The binder covers a patch of the ribosomal silencing factor RsfS from Natranaerobius where a helix lies beside several strands and loops. The surface mixes aromatic and aliphatic side chains with charged ones, and the starting miniprotein meets it mainly through its second helix, with further contacts from its third.

Target sequence: MQDSLQLAKNIAKKLDDKKGKDIVLLKVKDITLIADYFVIVTGTSTTHIQSLAENLISSLKEEDDFSPLHKEGLAEGNWILLDYDSVLVHIFLEDTREFYNLERLWGEAEEITL

Starting binder: MTEEELLRRLREKYPSRVVVAVEGYLRLMEIAKETGDEEALRKYLERAKEDFKDAFEEYREELEELFR

Computed backbone of the complex, before any changes:
Amino acid sequence: MQDSLQLAKNIAKKLDDKKGKDIVLLKVKDITLIADYFVIVTGTSTTHIQSLAENLISSLKEEDDFSPLHKEGLAEGNWILLDYDSVLVHIFLEDTREFYNLERLWGEAEEITL
Amino acid sequence: MTEEELLRRLREKYPSRVVVAVEGYLRLMEIAKETGDEEALRKYLERAKEDFKDAFEEYREELEELFR
């Protein structure tokens, strides 16, 4: 069983490797039942955030045989959510990230330094 | 209805992105209520209504009751 913090850090590294910007890891474990961690990243275009998502999915499936339980927003390409059970991955266009501002909504969460 | 039951029902019907944002607003509104900041409370409630109109309308009474 993979530790949820280690999974979140692994995901963050993979997104960074593919040039994801402004990667933030929020610990929500003791705040909500939705997940243990949010990983939030910005891509530069719809194509880039779709590629970030697809590369992450392929990498975790190839390396750990781990597929997301749920995927949202891939076609629209402005806010993509990948549900890895204990970790929710949020891949945004910059303007969309600023609009929803999950970091402010979840401001009581501890930000884990990467 | 409790916040936990409301969130569970939202998760059964709406995308996870909607649930994440609605819970985030509920948490900010709860902090505003605890500190007595009624202006912030109204502001967050109004923003949640606008951002997530369909989900909010379906559970409007439950959402509003949590903050009475």

Every structure here is computed, and every statement about binding rests on a prediction, not a measurement. All substitutions are in the binder, and each design is built from and compared with the current lead, initially the starting sequence.

## Design 1: G24Y/R27Y

Binder G24 grazes target L105 and W106. Binder R27 lies against target I31 and W106, hydrogen-bonds to the I31 backbone and forms a salt bridge with target E108. G24Y/R27Y is predicted to be very harmful to binding, and the model cannot place the variant reliably. Crowding at 24 and lost polar contacts at 27 are both plausible causes.

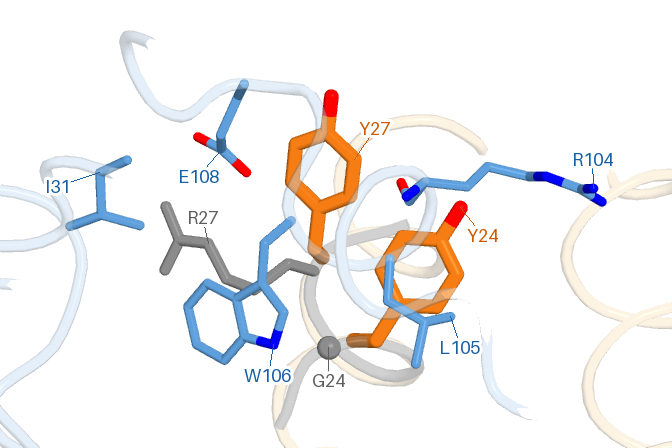
G24Y/R27Y overlaid on the earlier pose near target I31, L105, W106 and E108, with old side chains gray, new ones orange and target residues blue. Each close-up shows one of several predicted models, with close polar atoms joined by dashes; the text goes by what most predictions agree on, which may be fewer bonds.

## Design 2: L28Q/D51K

Binder L28 rests against target L105, and binder D51 against target F99. With L28Q/D51K, predicted binding is about level with the current lead, which stays. Both new residues keep those contacts and add a hydrogen bond to their partner's backbone. The additions may be worth little here, or the substitutions may offset each other.

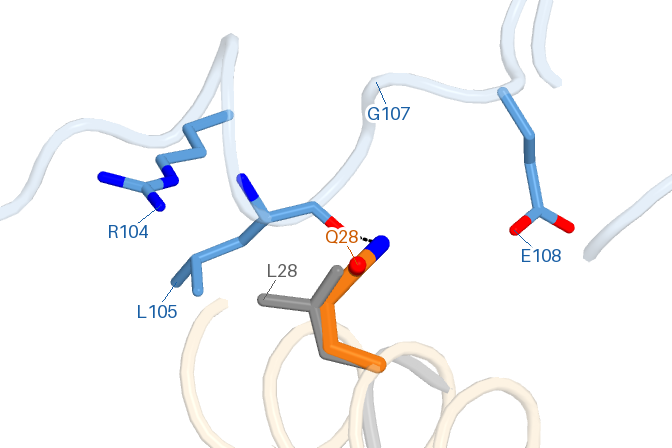
L28Q beside target R104, L105, G107 and E108.

## Design 3: R47E/D51K

Binder R47 sits near target R104, a like charge, while binder D51 touches target F99. Where R47E/D51K is made, predicted affinity climbs, and this becomes the current lead. E47 forms a salt bridge with R104; K51 hydrogen-bonds to the F99 backbone, though it brings its own positive charge near R104. Turning repulsion into attraction at 47 is a likely contributor, but neither substitution is tested alone.

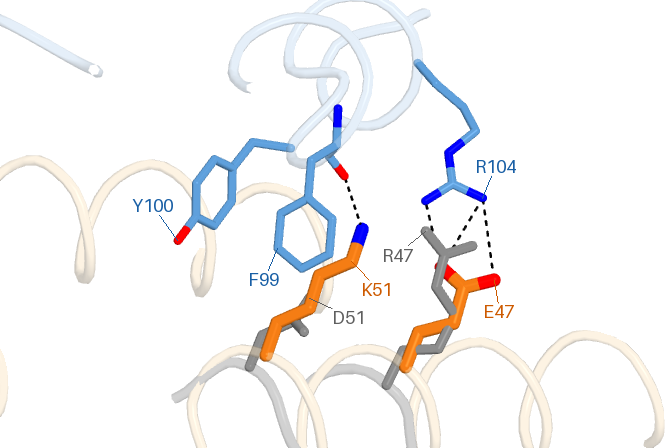
R47E/D51K with target F99, Y100 and R104.

## Design 4: E47A/K51R

Binder E47 pairs with target R104, and binder K51 contacts target F99 and its backbone. E47A/K51R is predicted to harm binding and is dropped. R51 preserves the F99 contacts, whereas A47 makes no lasting contact with the target. That points to the missing salt bridge, although a cost from the arginine cannot be excluded.

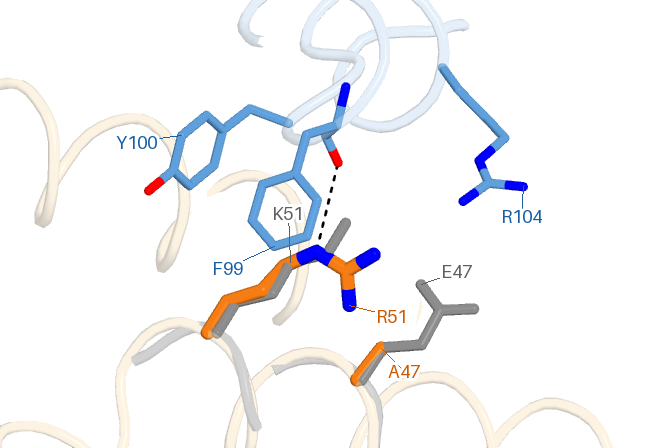
E47A/K51R with target F99, Y100 and R104.

## Design 5: R17D/E23D

Binder R17 lies across target E72, W79 and L81, with a salt bridge to E72 and a hydrogen bond to the W79 backbone. Binder E23 hydrogen-bonds to target T32 and touches W106. R17D/E23D sends predicted binding far below the current lead, and no dependable pose emerges. Aspartate at 17 would face a like charge in E72, and both replacements may be too short to reach the old partners.

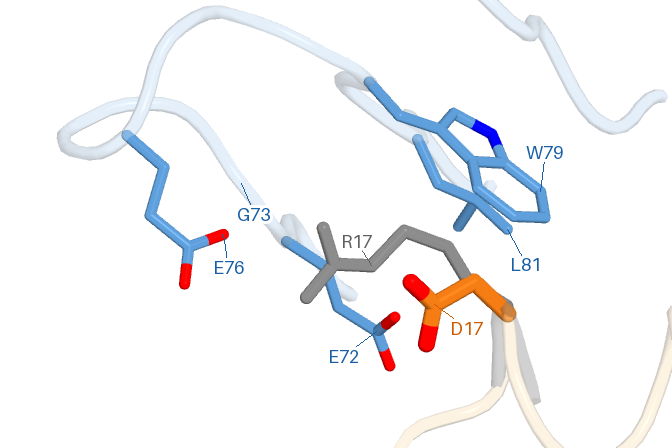
R17D overlaid on the earlier pose near target E72, W79 and L81.

## Design 6: L28Q

Binder L28, against target L105, is now changed alone in the lead carrying R47E/D51K. With L28Q, modelled affinity rises, and the substitution is kept. Q28 still touches L105 and hydrogen-bonds both to its backbone and to target E108. An amide seems to suit this polar edge better than a purely hydrophobic side chain. The E108 bond is absent in design 2, which may explain the different outcomes.

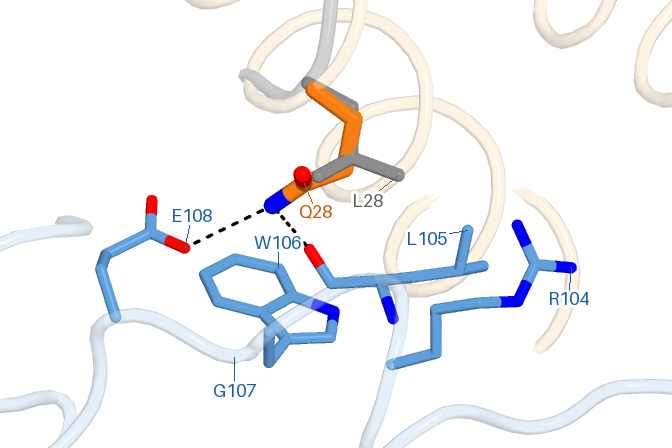
L28Q with target L105, W106, G107 and E108.

## Design 7: R17S/I31M

Binder R17 spans target E72, W79 and L81, while binder I31 only brushes target E108. R17S/I31M is expected to hurt binding and is set aside. S17 hydrogen-bonds to E72 and touches W79, but gives up the salt bridge, the L81 contact and the bond to the W79 backbone. M31 remains marginal, and binder Q28 loses its bond to E108, so either site could contribute.

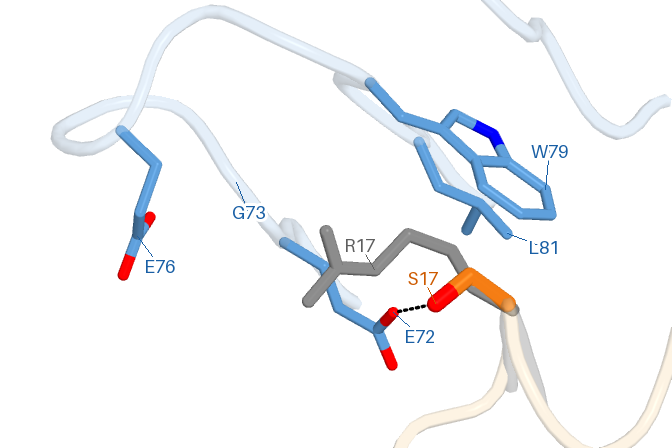
R17S with target E72, W79 and L81.

## Design 8: P15K

Binder P15, in the loop just before the second helix, makes only glancing contact with target E72. With P15K, predicted binding is far down on the current lead. The model finds no convincing placement, despite the nearby acid that lysine might have paired with. So small a contact does not explain the loss; proline's rigid backbone may help position binder S16 and R17.

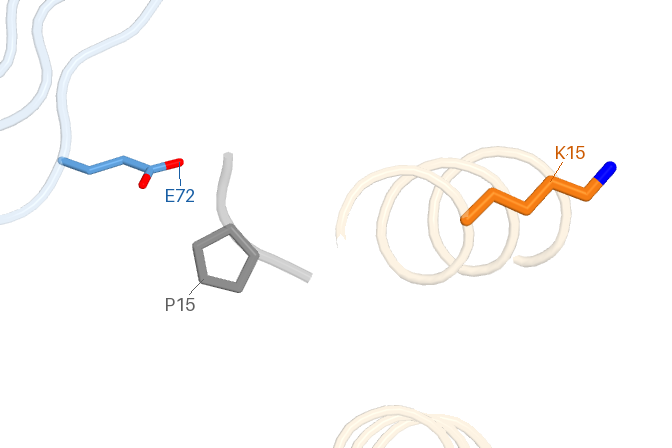
P15K overlaid on the earlier pose near target E72.

## Design 9: P15I/Y25F

Binder P15 skims target E72, and binder Y25 rests on target L105. Where P15I/Y25F is made, predicted affinity falls steeply, and the pose is uncertain. Phenylalanine removes only a hydroxyl, and design 8 shows that replacing the proline can suffice for such a fall. P15I is therefore the stronger suspect, leaving the effect of Y25F unknown.

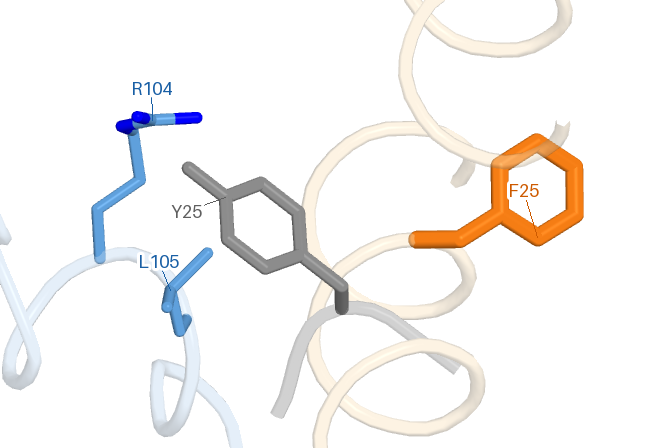
Y25F overlaid on the earlier pose near target R104 and L105.

## Design 10: G24K/R27G

Binder G24 lies just off target L105 and W106, and binder R27 engages target I31, W106 and E108. G24K/R27G is predicted to be highly detrimental. K24 contacts L105 and W106 and takes over the E108 salt bridge, and binder K51 gains a bond to the target Y100 backbone. However, G27 holds nothing, and binder V20 loses target H90, L102 and its hydrogen bond to W106. A long side chain at 24 may lift the helix away, though removing R27 could also loosen it.

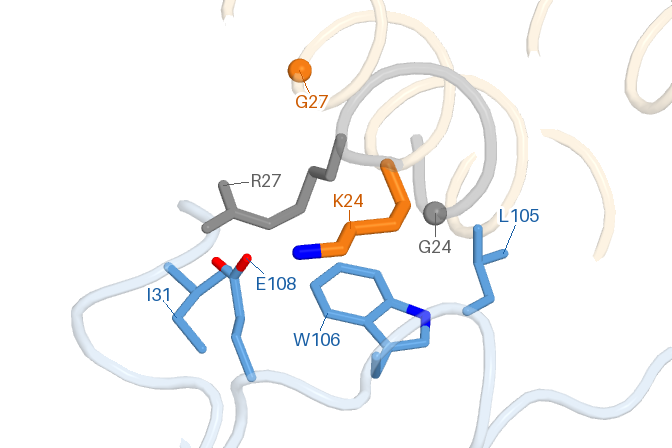
G24K/R27G with target I31, L105, W106 and E108.

## Design 11: E47Y

Binder E47 supplies the salt bridge to target R104. E47Y leaves predicted binding well short of the current lead, a large loss. Y47 finds no stable partner, and even the easing of the like-charge approach between binder K51 and R104 does not compensate. This single substitution supports the value of an acid at 47, although the contacts do not explain why it fares worse than design 4.

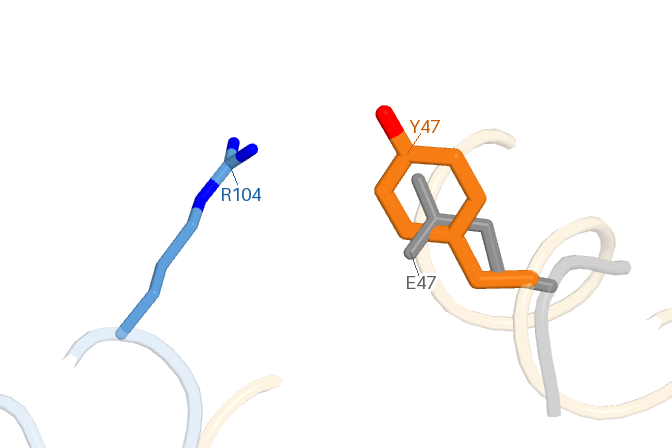
E47Y beside target R104.

## Design 12: P15Y

Binder P15 has just its faint contact with target E72. With P15Y, modelled affinity drops sharply, and the binder cannot be docked with confidence. An aromatic residue thus does no better than lysine, which suggests that losing the proline matters more than the chemistry replacing it.

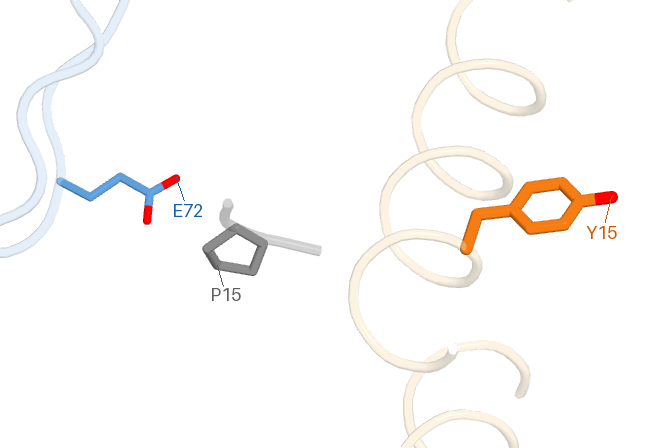
P15Y overlaid on the earlier pose near target E72.

## Design 13: R17F/E23I

Binder R17 engages target E72, W79 and L81; binder E23 bonds to target T32 and touches I34 and W106. R17F/E23I is predicted to damage binding severely. F17 still lies against E72 and W79, and I23 against I34 and W106, but their side chains make none of the former polar links. Target L81 slips from position 17, and I34 from binder V20. Binder E3 picks up target T32 and L33, apparently without making up the difference. Hydrophobic contact alone seems insufficient for this pair.

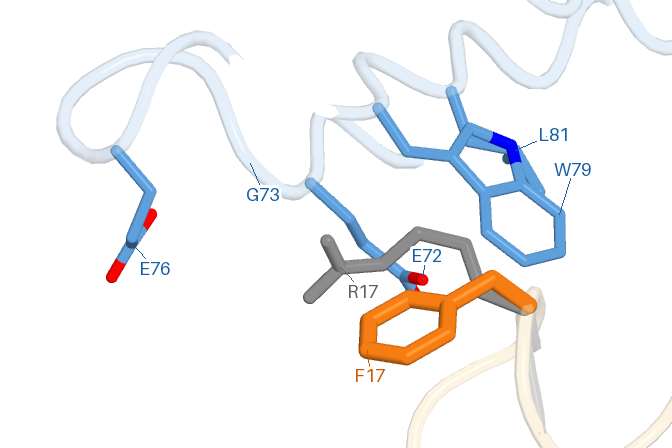
R17F with target E72, W79 and L81.

## Design 14: P15L/R27G

Binder P15 sits at the fringe of target E72, while binder R27 reaches target I31, W106 and E108. P15L/R27G puts predicted binding far beneath the current lead, with no trustworthy pose. The result fits the other proline replacements, so it cannot establish what R27 is worth by itself.

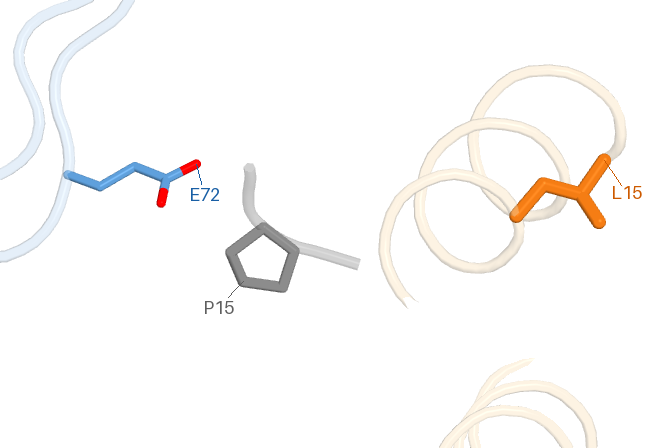
P15L overlaid on the earlier pose near target E72.

## Design 15: Y25W

Binder Y25 leans on target L105. Where Y25W is made, predicted affinity slips, and the lead is unchanged. The larger ring scarcely reaches L105. Binder F52 also loses target Y100, while binder K51 gains contact with Y100 and its backbone. Tryptophan probably fits this space less well and disturbs its neighbours.

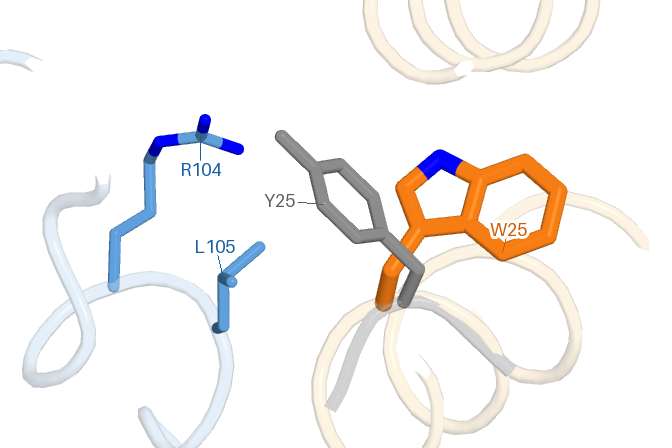
Y25W with target R104 and L105.

## Design 16: A21M

Binder A21 lightly touches target L102 and L105. A21M is predicted to be unfavourable for binding and is not kept. M21 reaches target W79, Y100, L102 and L105, and binder V20 gains contact with W106. These additions do not account for the decline; methionine may be crowding a space that alanine already suits.

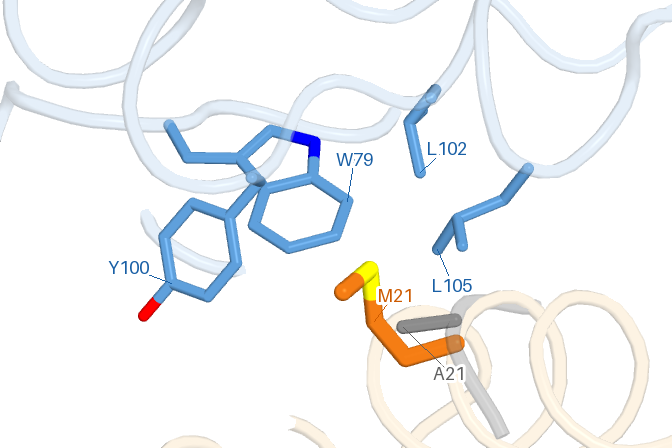
A21M among target W79, Y100, L102 and L105.

## Design 17: V20M

Binder V20 nestles among target I34, F38, H90 and L102, and its backbone hydrogen-bonds to W106. With V20M, predicted binding is down relative to the current lead. M20 keeps the side-chain contacts and extends to target W79 and W106, but the hydrogen bond disappears and binder S16 loses target L81. A compact, branched residue probably lets the helix sit closer.

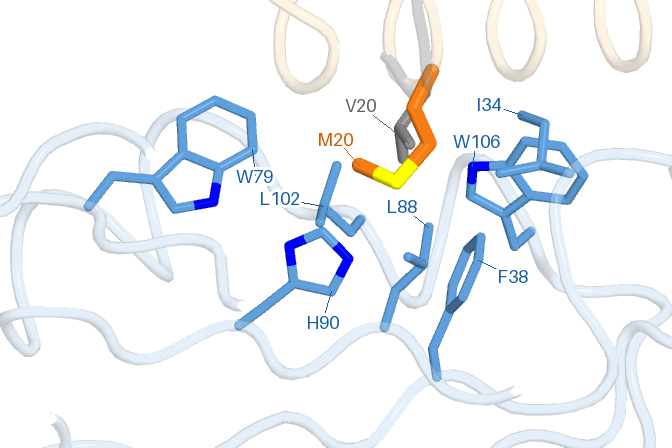
V20M among target I34, F38, W79, H90, L102 and W106.

## Design 18: S16K/L63I

Binder S16 touches target L81 and bonds through its backbone to E72; binder L63, in the fourth helix, has no persistent target contact. With S16K/L63I, expected affinity climbs, giving a new lead. K16 retains the serine's contacts, adds target L88 and forms a salt bridge with D83, while I63 stays off the interface. Lysine likely helps by crossing the leucines to reach the acid, though the substitutions are not separated.

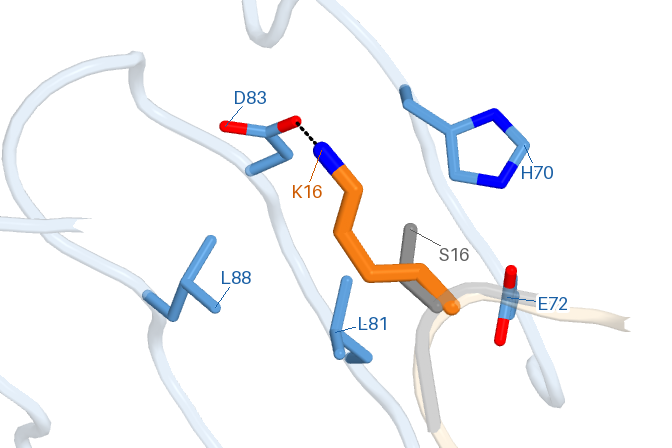
S16K with target E72, L81, D83 and L88.

## Design 19: A48L/K49R

Binder A48 and K49, in the third helix, make no sustained contact with the target. A48L/K49R is predicted to benefit binding and is carried forward. Neither new residue engages the target, so the contacts leave the gain unexplained. An effect on the binder's own packing is possible.

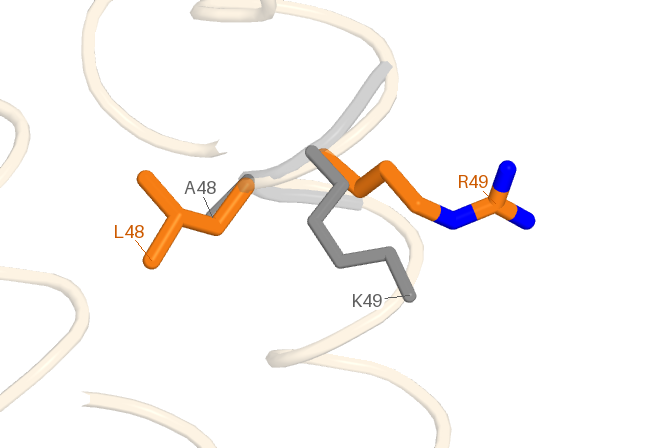
A48L/K49R, with no target residue close enough to be drawn.

## The resulting binder

Design 19 is the best overall, carrying S16K/L28Q/R47E/A48L/K49R/D51K/L63I. Its predicted binding is far better than that of the start, and its interface is modelled with confidence.

Final binder: MTEEELLRRLREKYPKRVVVAVEGYLRQMEIAKETGDEEALRKYLEELREKFKDAFEEYREEIEELFR

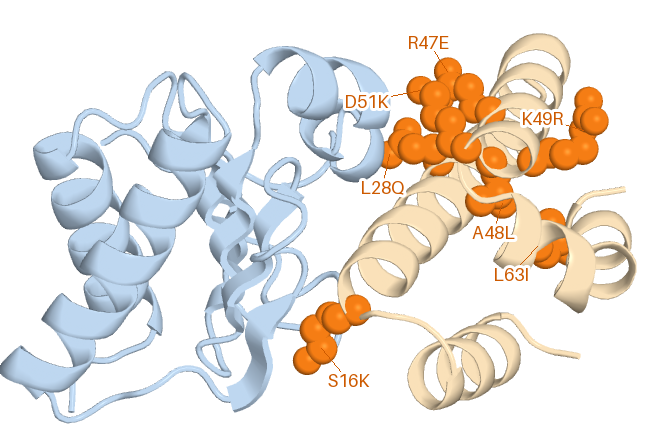
The final complex, with the target pale blue, the binder pale orange and side chains that differ from the start as orange spheres.

## What this target favors

The predictions favor a closely seated second helix with modest side chains at its centre: valine at binder 20 against target I34, F38, H90, L102 and W106, alanine at 21 and, less certainly, glycine at 24. Binder Y25 covers target L105, while binder K51 and F52 meet target F99 and Y100.

Around that centre, they favor long polar side chains. Binder K16 reaches target D83, R17 engages target E72 and W79, and Q28 bonds to the target L105 backbone and E108. Binder E23 and R27 hold target T32 and the I31 backbone. Of these positions, only 28 is tested alone. Glutamate is also preferred at binder 47, near target R104, although that salt bridge is not among the final model's contacts.

The changes to avoid, on these predictions, are replacing binder P15, enlarging 20, 21 or 25, and stripping the charge from 17 or 47. Extra hydrophobic contact does not by itself improve predicted binding to this surface.